# Nanobody replacements at the interface with a baculovirus protein

The target was the uncharacterized 20.8 kDa protein in the FGF-VUBI intergenic region of Autographa californica nuclear polyhedrosis virus.

Target sequence: MWTLQQPDLYAYAVHDGAKRTKIAAFDLDGTLISSKTRSKFPKNPDDWQLLPCAHKLKRLYELGYDLVVFTNQAHLGSGKIKASDLLYKLENIKKATGVPISFYVSPNKDEHRKPDTGMWREMAKQFTHIDKEQSFYVGDAAGRINLTTGQKDFSDSDRVFAKNLSLQFYTPEQFIQLDLDL

Starting nanobody, numbered sequentially along the chain: QWQLVESGGGLVQAGGSLRLSCTASGFTISSYNTGWYRQTAGNEREWVAFIYSSGIIAYADSVKGRFTISRDNAKNTVYLQMNSLKPEDTAVYYCATGRSGFGGGFSWGQGTPVTVSS

The predicted pose of the binder on its target:
């Protein structure tokens, strides 16, 4: 069930069992999904496909993580996309992964928007204790620069979000290289 | 002017092999992430294999050990070597290339059909 803290936050917290102590947290766009098209601003709520990181979520759940998505969605706040379309999209993404996932969505430029930590603080209300040393955050906005082409990540908001929380941070490609069975 | 052209599809018996090619023009393929996806009629596209611009590689569980993705920068081409093919590998195979950080999604080729007969 989606909760709305108008206008600042949309949250879907999974309540189907005892809360765990370790969190595997992910950005959405560029980390778990991409557009099927070259659209700069995909308006069709079916215009997404899973990326490699998403295929690891089931294993993380089996290893005792609670799974959480933190996503900045400025087009929701500006009205360029409808809330109903976004929520429909997120439900179908959850179904495609086949595991329980909580979503926290920031529509505006306030304390909920990464790299600020408001979405984490709202998520943390669901837990008695979170073991941050065993928890991590994965995101593609890492401030990387390709020294050969000069190409840059759009921002560093995911890396700074993890830093502000003192969480282990991985880029998607670093995360894919982890041996989860160790 | 970015173009991706897949080739190498065809009909093959179960247990056989095929090598798919994805040749890029208008951009340097190694500067981007590239993946192979496949699609059967009436279903959504399914991820198969991925090579990041960094050279890091990932495979879907269903193809691990049978398929190998590689990149030849001199030919501006990404390959998918498919061994030990099964009838359930029958699909149209698509190459997709996307920017780091995901501005603008993926560019797709037209697809190359693969049929694996039993």
């Amino acid at each position: 069930m989606w909760t709305l803290q108008q206008p600042d936050l949309y949250a879907y917290a999974v309540h189907d069992g005892a809360k765990r102590t370790k969190i595997a947290a992910f950005d959405l766009d560029g980390t778990l999904i991409s557009s099927k098209t070259r659209s700069k601003f995909p308006k069709n709520p079916d215009d997404w496909q899973l990326l490699p990181c998403a295929h690891k979520l089931k294993r993380l759940y089996e290893l005792g993580y609670d799974l959480v998505v933190f996503t900045n969605q400025a087009h929701l706040g500006s009205g360029k996309i409808k809330a109903s379309d976004l929520l429909y999209k997120l439900e179908n993404i959850k179904k495609a992964t086949g595991v329980p996932i909580s979503f926290y969505v920031s529509p505006n430029k306030d304390e909920h928007r990464k790299p600020d930590t408001g979405m984490w603080r709202e998520m943390a209300k669901q837990f008695t204790h979170i073991d941050k040393e065993q928890s991590f955050y994965v995101g593609d906005a890492a401030g990387r620069i390709n020294l050969t082409t000069g190409q840059k990540d759009f921002s560093d908001s995911d890396r700074v979000f993890a830093k502000n929380l003192s969480l282990q941070f991985y880029t998607p490609e670093q995360f894919i290289q982890l041996d989860l069975d160790l | 002017q970015w173009q991706l052209v897949e080739s190498g599809g065809g009909l093959v018996q179960a247990g056989g092999s095929l090598r798919l090619s994805c040749t890029a023009s208008g951009f340097t393929i190694s500067s981007y992430n590239t993946g192979w996806y496949r699609q059967t009629a009436g279903n959504e596209r399914e991820w198969v294999a991925f090579i990041y611009s960094s050279g890091i590689i990932a495979y879907a569980d269903s193809v691990k050990g049978r398929f190998t993705i590689s990149r030849d920068n001199a030919k501006n081409t990404v390959y998918l070597q498919m061994n030990s093919l099964k009838p359930e590998d029958t699909a149209v195979y698509y190459c997709a290339t996307g920017r780091s950080g995901f501005g603008g999604g993926f560019s797709w080729g037209q697809g190359t059909p693969v049929t694996v007969s039993s």

All structures and effects on binding were computed with a model rather than measured.

## CDR3 and the target loops

The first mutant combined I56->L in CDR2 with F106->A in CDR3 and was predicted to bind much more weakly than the starting design. Binder I56 had rested against target E173 and Q177, while binder F106 had covered target Q49 and L51 and formed a backbone hydrogen bond with T37. The mutant could not be placed reliably, and neither replacement could be singled out.

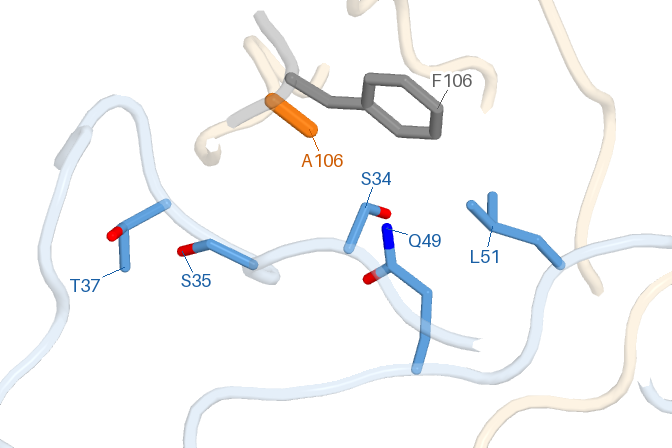
F106->A near target T37, Q49 and L51, with the old side chain gray, the new one orange and target residues blue. Dashes in these pictures mark polar contacts in a single prediction; a bond that most other predictions lack is treated as absent in the text.

Together, G101->K, G104->N and G105->S were strongly disfavored by the calculation. These glycines had only brushed target D140 and the loop from S35 to K40. No dependable complex emerged, perhaps because one or more of the new side chains crowded or stiffened CDR3.

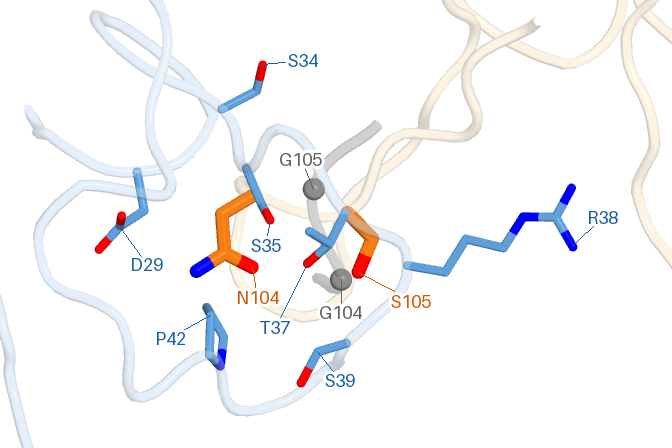
G104->N and G105->S near target S35, T37 and R38, with the old binder overlaid on the new pose.

G101->R alone left predicted binding about the same. The arginine formed salt bridges with target D27, D140 and D158 and lay against F154. The cost of stripping water from these charges may have offset their attraction.

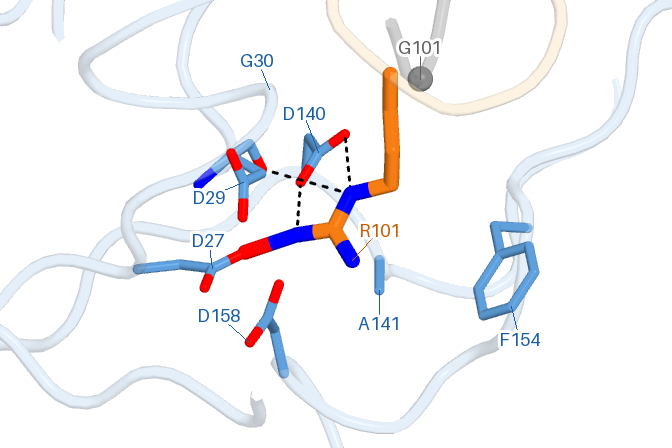
G101->R among target D27, D140, F154 and D158, with the old binder overlaid.

A mutant carrying S31->G, G104->E and F106->S was computed to be roughly neutral. Binder position 31 loosened its contact with target T149, while binder E104 paired with target K40. Binder S106 lost the ring's packing but kept the backbone bond to target T37 and added a hydrogen bond to S35, so gains and losses may have balanced.

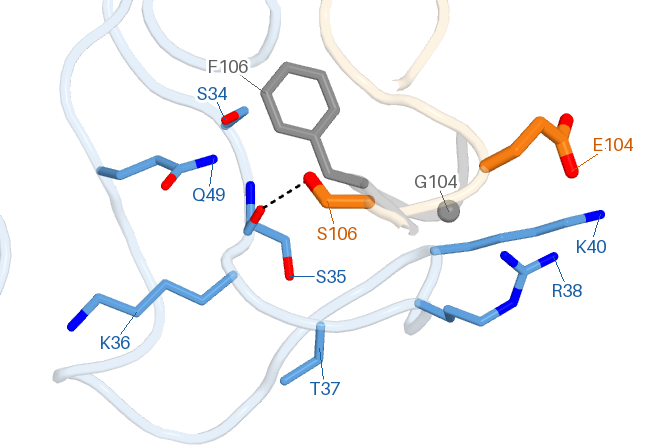
F106->S and G104->E beside target S35, T37 and K40.

The calculation likewise neither favored nor disfavored F102->Q with F106->N. In a shifted pose, binder Q102 hydrogen-bonded to target D27 and met F154, and binder N106 bonded to target S34 and S35. These polar contacts brought no net advantage.

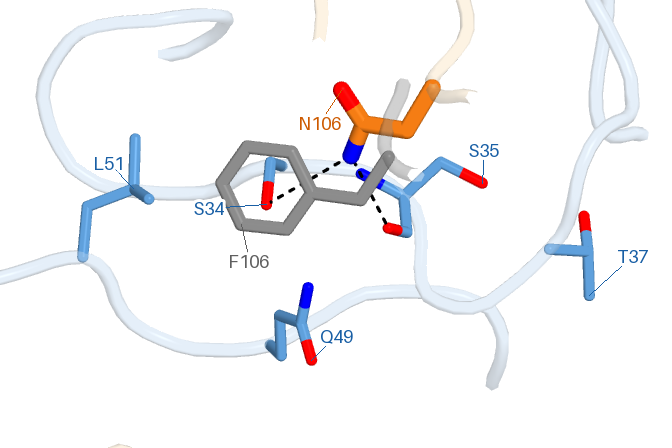
F106->N beside target S34, S35 and T37.

F102->A made little difference by the score. The phenylalanine had only grazed target G30 and D140, whereas alanine settled against target F154 and binder G103 gained a backbone bond to target K40. The ring therefore appeared dispensable.

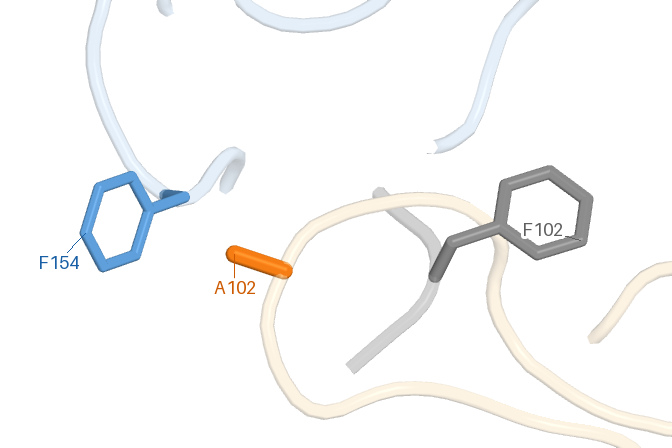
F102->A beside target F154, with the old binder overlaid.

## The helix at target E173 and the loops at D140 and F154

With Y52->K, the nanobody was predicted to bind far more weakly than the starting design, still the best design so far. The tyrosine had leaned on target E173. Lysine might have paired with that glutamate, but no reliable binding mode was found, suggesting that the ring's surface mattered more than an opposite charge.

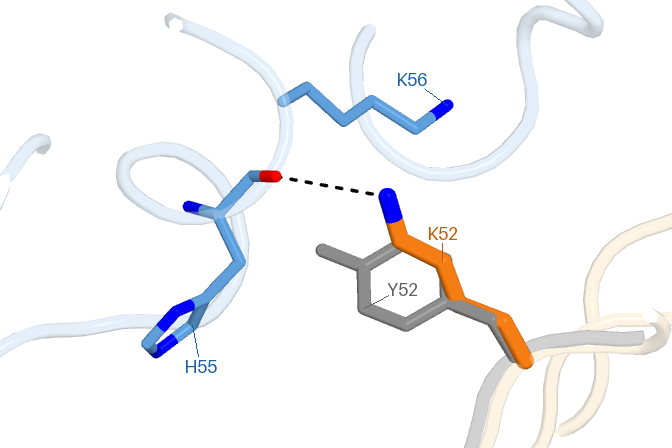
Y52->K with target H55 and K56, the old binder overlaid on the new pose.

The combination of I56->L, S100->T and F102->D was computed to be unfavorable. Of the original residues, only binder I56 had made substantial contact, with target E173 and Q177. The mutant's placement was uncertain, leaving the cause unresolved.

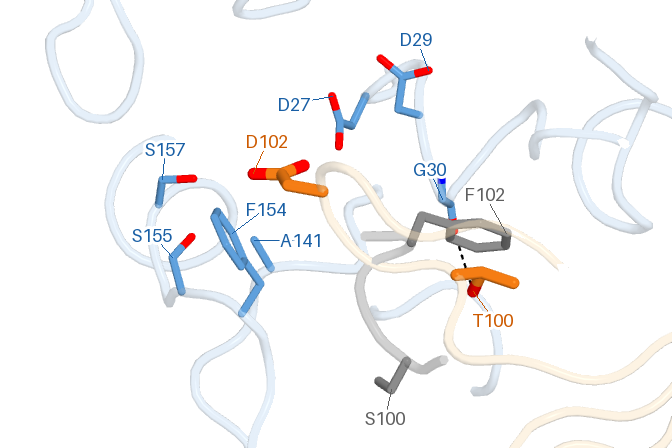
F102->D and S100->T near target D27, D29 and F154, with the old binder overlaid.

The single replacement F102->S was predicted to bind more tightly, and this mutant became the best design so far. Serine only skimmed target D140 and F154, so direct contacts did not explain the gain.

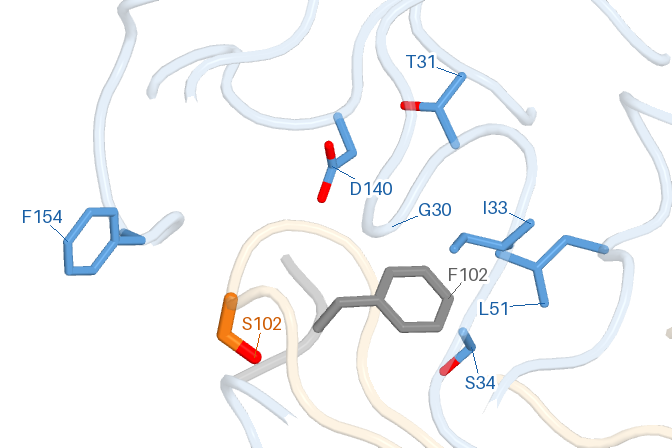
F102->S near target G30, D140 and F154.

Adding Y52->F, S100->N and G104->Q left predicted binding essentially unchanged, and they were not kept. Binder F52 held the tyrosine's contacts with target E173 and I176 and reached P172, suggesting that the hydroxyl was unnecessary. Binder N100 met target R144, while binder position 104 exchanged a backbone bond to target S34 for contact with K40.

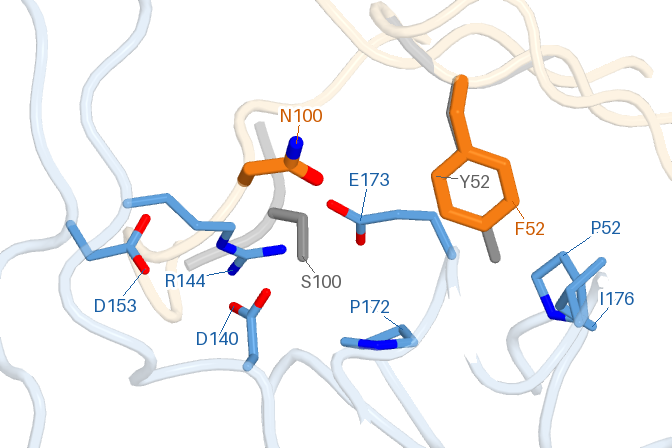
Y52->F and S100->N with target R144, P172, E173 and I176.

S100->G with S102->D was favored by the calculation, and both were carried forward. Binder D102 sat more closely against target F154 than serine had, while position 100 remained peripheral. Elsewhere, binder G105 gained a backbone bond to target T37, and binder R99 formed a salt bridge with target D153 despite approaching the positive R144. The benefit may have come from a resettling of CDR3.

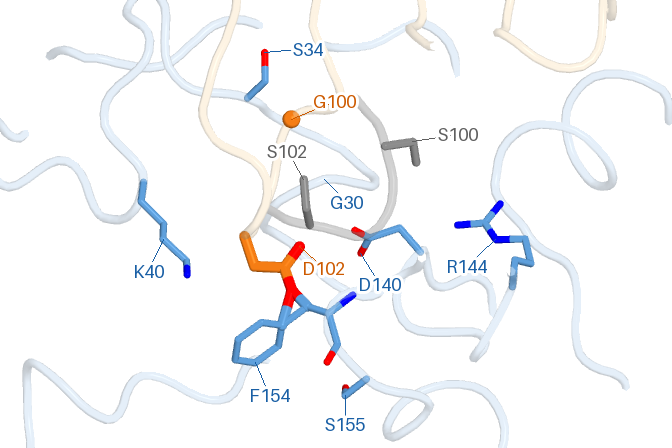
S102->D and S100->G near target G30, S34 and F154.

## The target's S34–K40 loop and neighboring surfaces

F106->A, now made alone, was inferior by the score to the best design so far. The pose shifted, packing against target S34 and L51 disappeared, and backbone bonds to target S35 and T37 gave way to bonding with R38. Alanine probably could neither fill the ring's space nor supply the side-chain hydrogen bonds available to serine or asparagine.

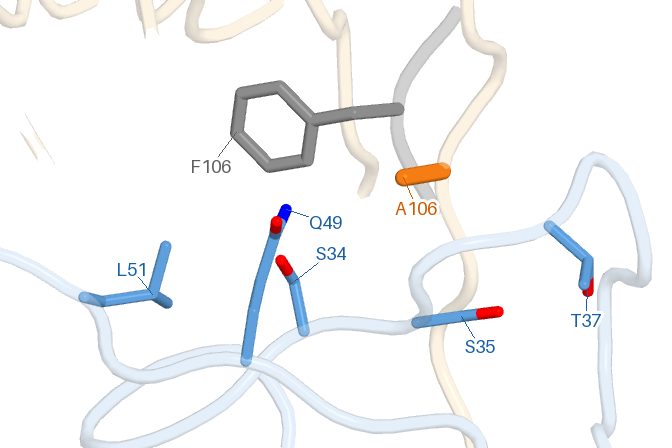
F106->A beside target S34, S35, T37 and L51.

The mutant with I56->V, G100->S and G105->T was predicted to bind much more tightly and became the best design so far. Binder V56 added target I176 to its contacts with E173 and Q177, and binder T105 lay against target R38 and K40 in place of glycine's backbone bond to T37. The restored binder S100 made only light contact, but the nearby CDR3 backbone gained hydrogen bonds to target D140 and F154. The compact branched side chains may have improved the fit, although no replacement was isolated.

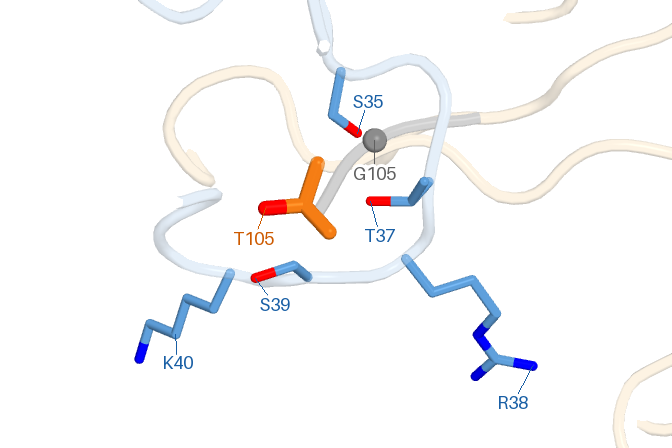
G105->T beside target T37, R38 and K40.

Introducing V56->R, S100->L and F106->H was computed to be highly unfavorable. Binder V56 and F106 had provided nonpolar contact with target I176 and L51, respectively. Making both more polar was a plausible cause, but the mutant had no trustworthy pose to confirm it.

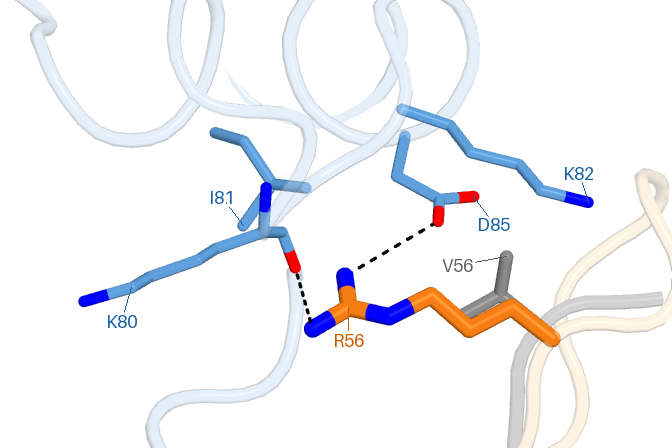
V56->R with target K80, I81, K82 and D85, the old binder overlaid on the new pose.

G103->D paired with F106->A was far inferior by the score. Binder position 103 lost its backbone bond to target D140 and merely approached K40, while alanine again gave up target S34 and L51. Since F106->A had already been unfavorable alone, the aspartate's share was unclear.

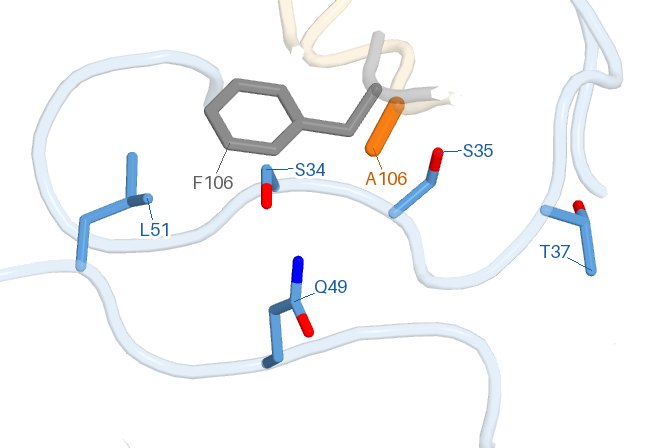
F106->A near target S34, S35 and L51.

For S100->E, D102->R and S107->D together, the prediction was much weaker binding. Binder R102 and D107 formed salt bridges with target D29 and R38, respectively, but binder E100 lay close to the acidic target D153 and E173. That repulsion, along with lost contacts to target L50, L51 and P172, may have outweighed the new pairs.

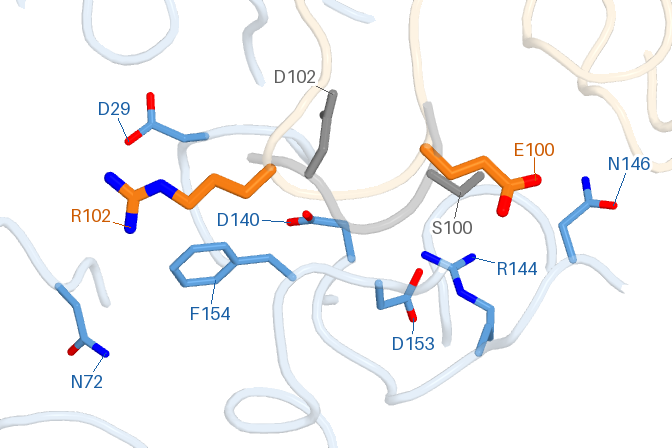
D102->R and S100->E among target D29, D140, D153 and F154.

## CDR2 and target I176

Y52->N was strongly disfavored relative to the best design so far. The tyrosine had spanned target P172, E173 and I176, and the asparagine mutant could not be positioned with confidence. As with lysine, loss of the aromatic surface was the likely cause.

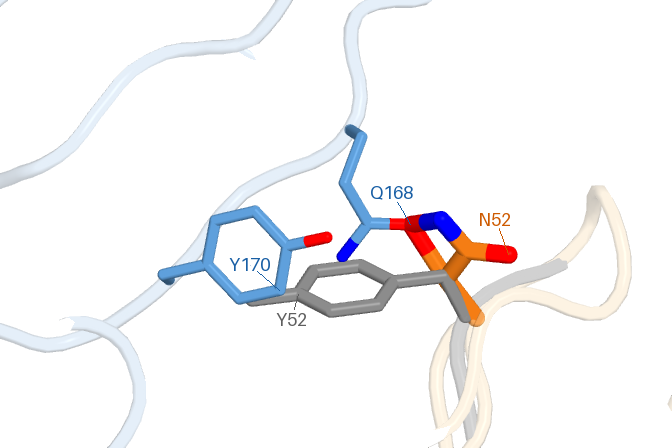
Y52->N with target Q168 and Y170, the old binder overlaid on the new pose.

The I57->T mutant was predicted to bind far more weakly. Both side chains made only glancing contact with target I176, which did not explain the result. Binder V56 lost its contact with target I176 and binder Y37 its bond to target L50, hinting at an indirect effect through the shape of CDR2.

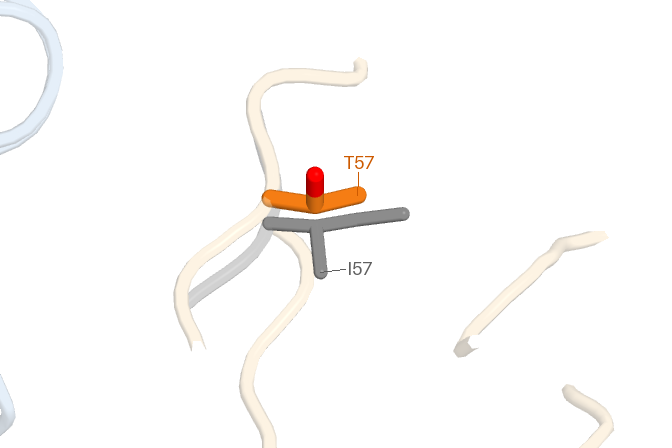
I57->T, with no target residue near enough to be drawn.

## The interface as a whole

The best design overall carried I56->V, F102->D and G105->T. It had a confidently modelled interface and was predicted to bind much more tightly than the starting nanobody.

Final sequence: QWQLVESGGGLVQAGGSLRLSCTASGFTISSYNTGWYRQTAGNEREWVAFIYSSGVIAYADSVKGRFTISRDNAKNTVYLQMNSLKPEDTAVYYCATGRSGDGGTFSWGQGTPVTVSS

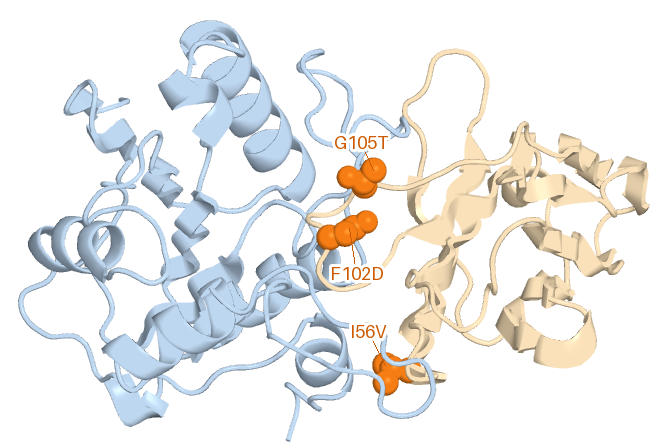
The final complex, with the target pale blue, the binder pale orange and side chains that differ from the start as orange spheres.

Against the target helix bearing P172, E173 and I176, the predictions favored an aromatic residue at binder position 52, supported by isoleucine at 57. Along the target's S34–K40 loop, they favored phenylalanine over alanine at binder 106, although serine and asparagine were tolerated in combinations. Binder V56 and T105 were favored as part of a group. Near target D140 and F154, the preferred CDR3 had serine or aspartate at 102, flanked by glycines, and in its final form made its hydrogen bonds there through the backbone. Binder framework residues W2, Y37, W47 and W108 also contributed contacts but were never varied.

The predictions argued against removing the ring at binder 52, placing threonine at 57 or alanine at 106, and, less certainly, putting an acid at 100. Added salt bridges did not by themselves ensure tighter predicted binding; close packing and backbone hydrogen bonds appeared to suit this target better.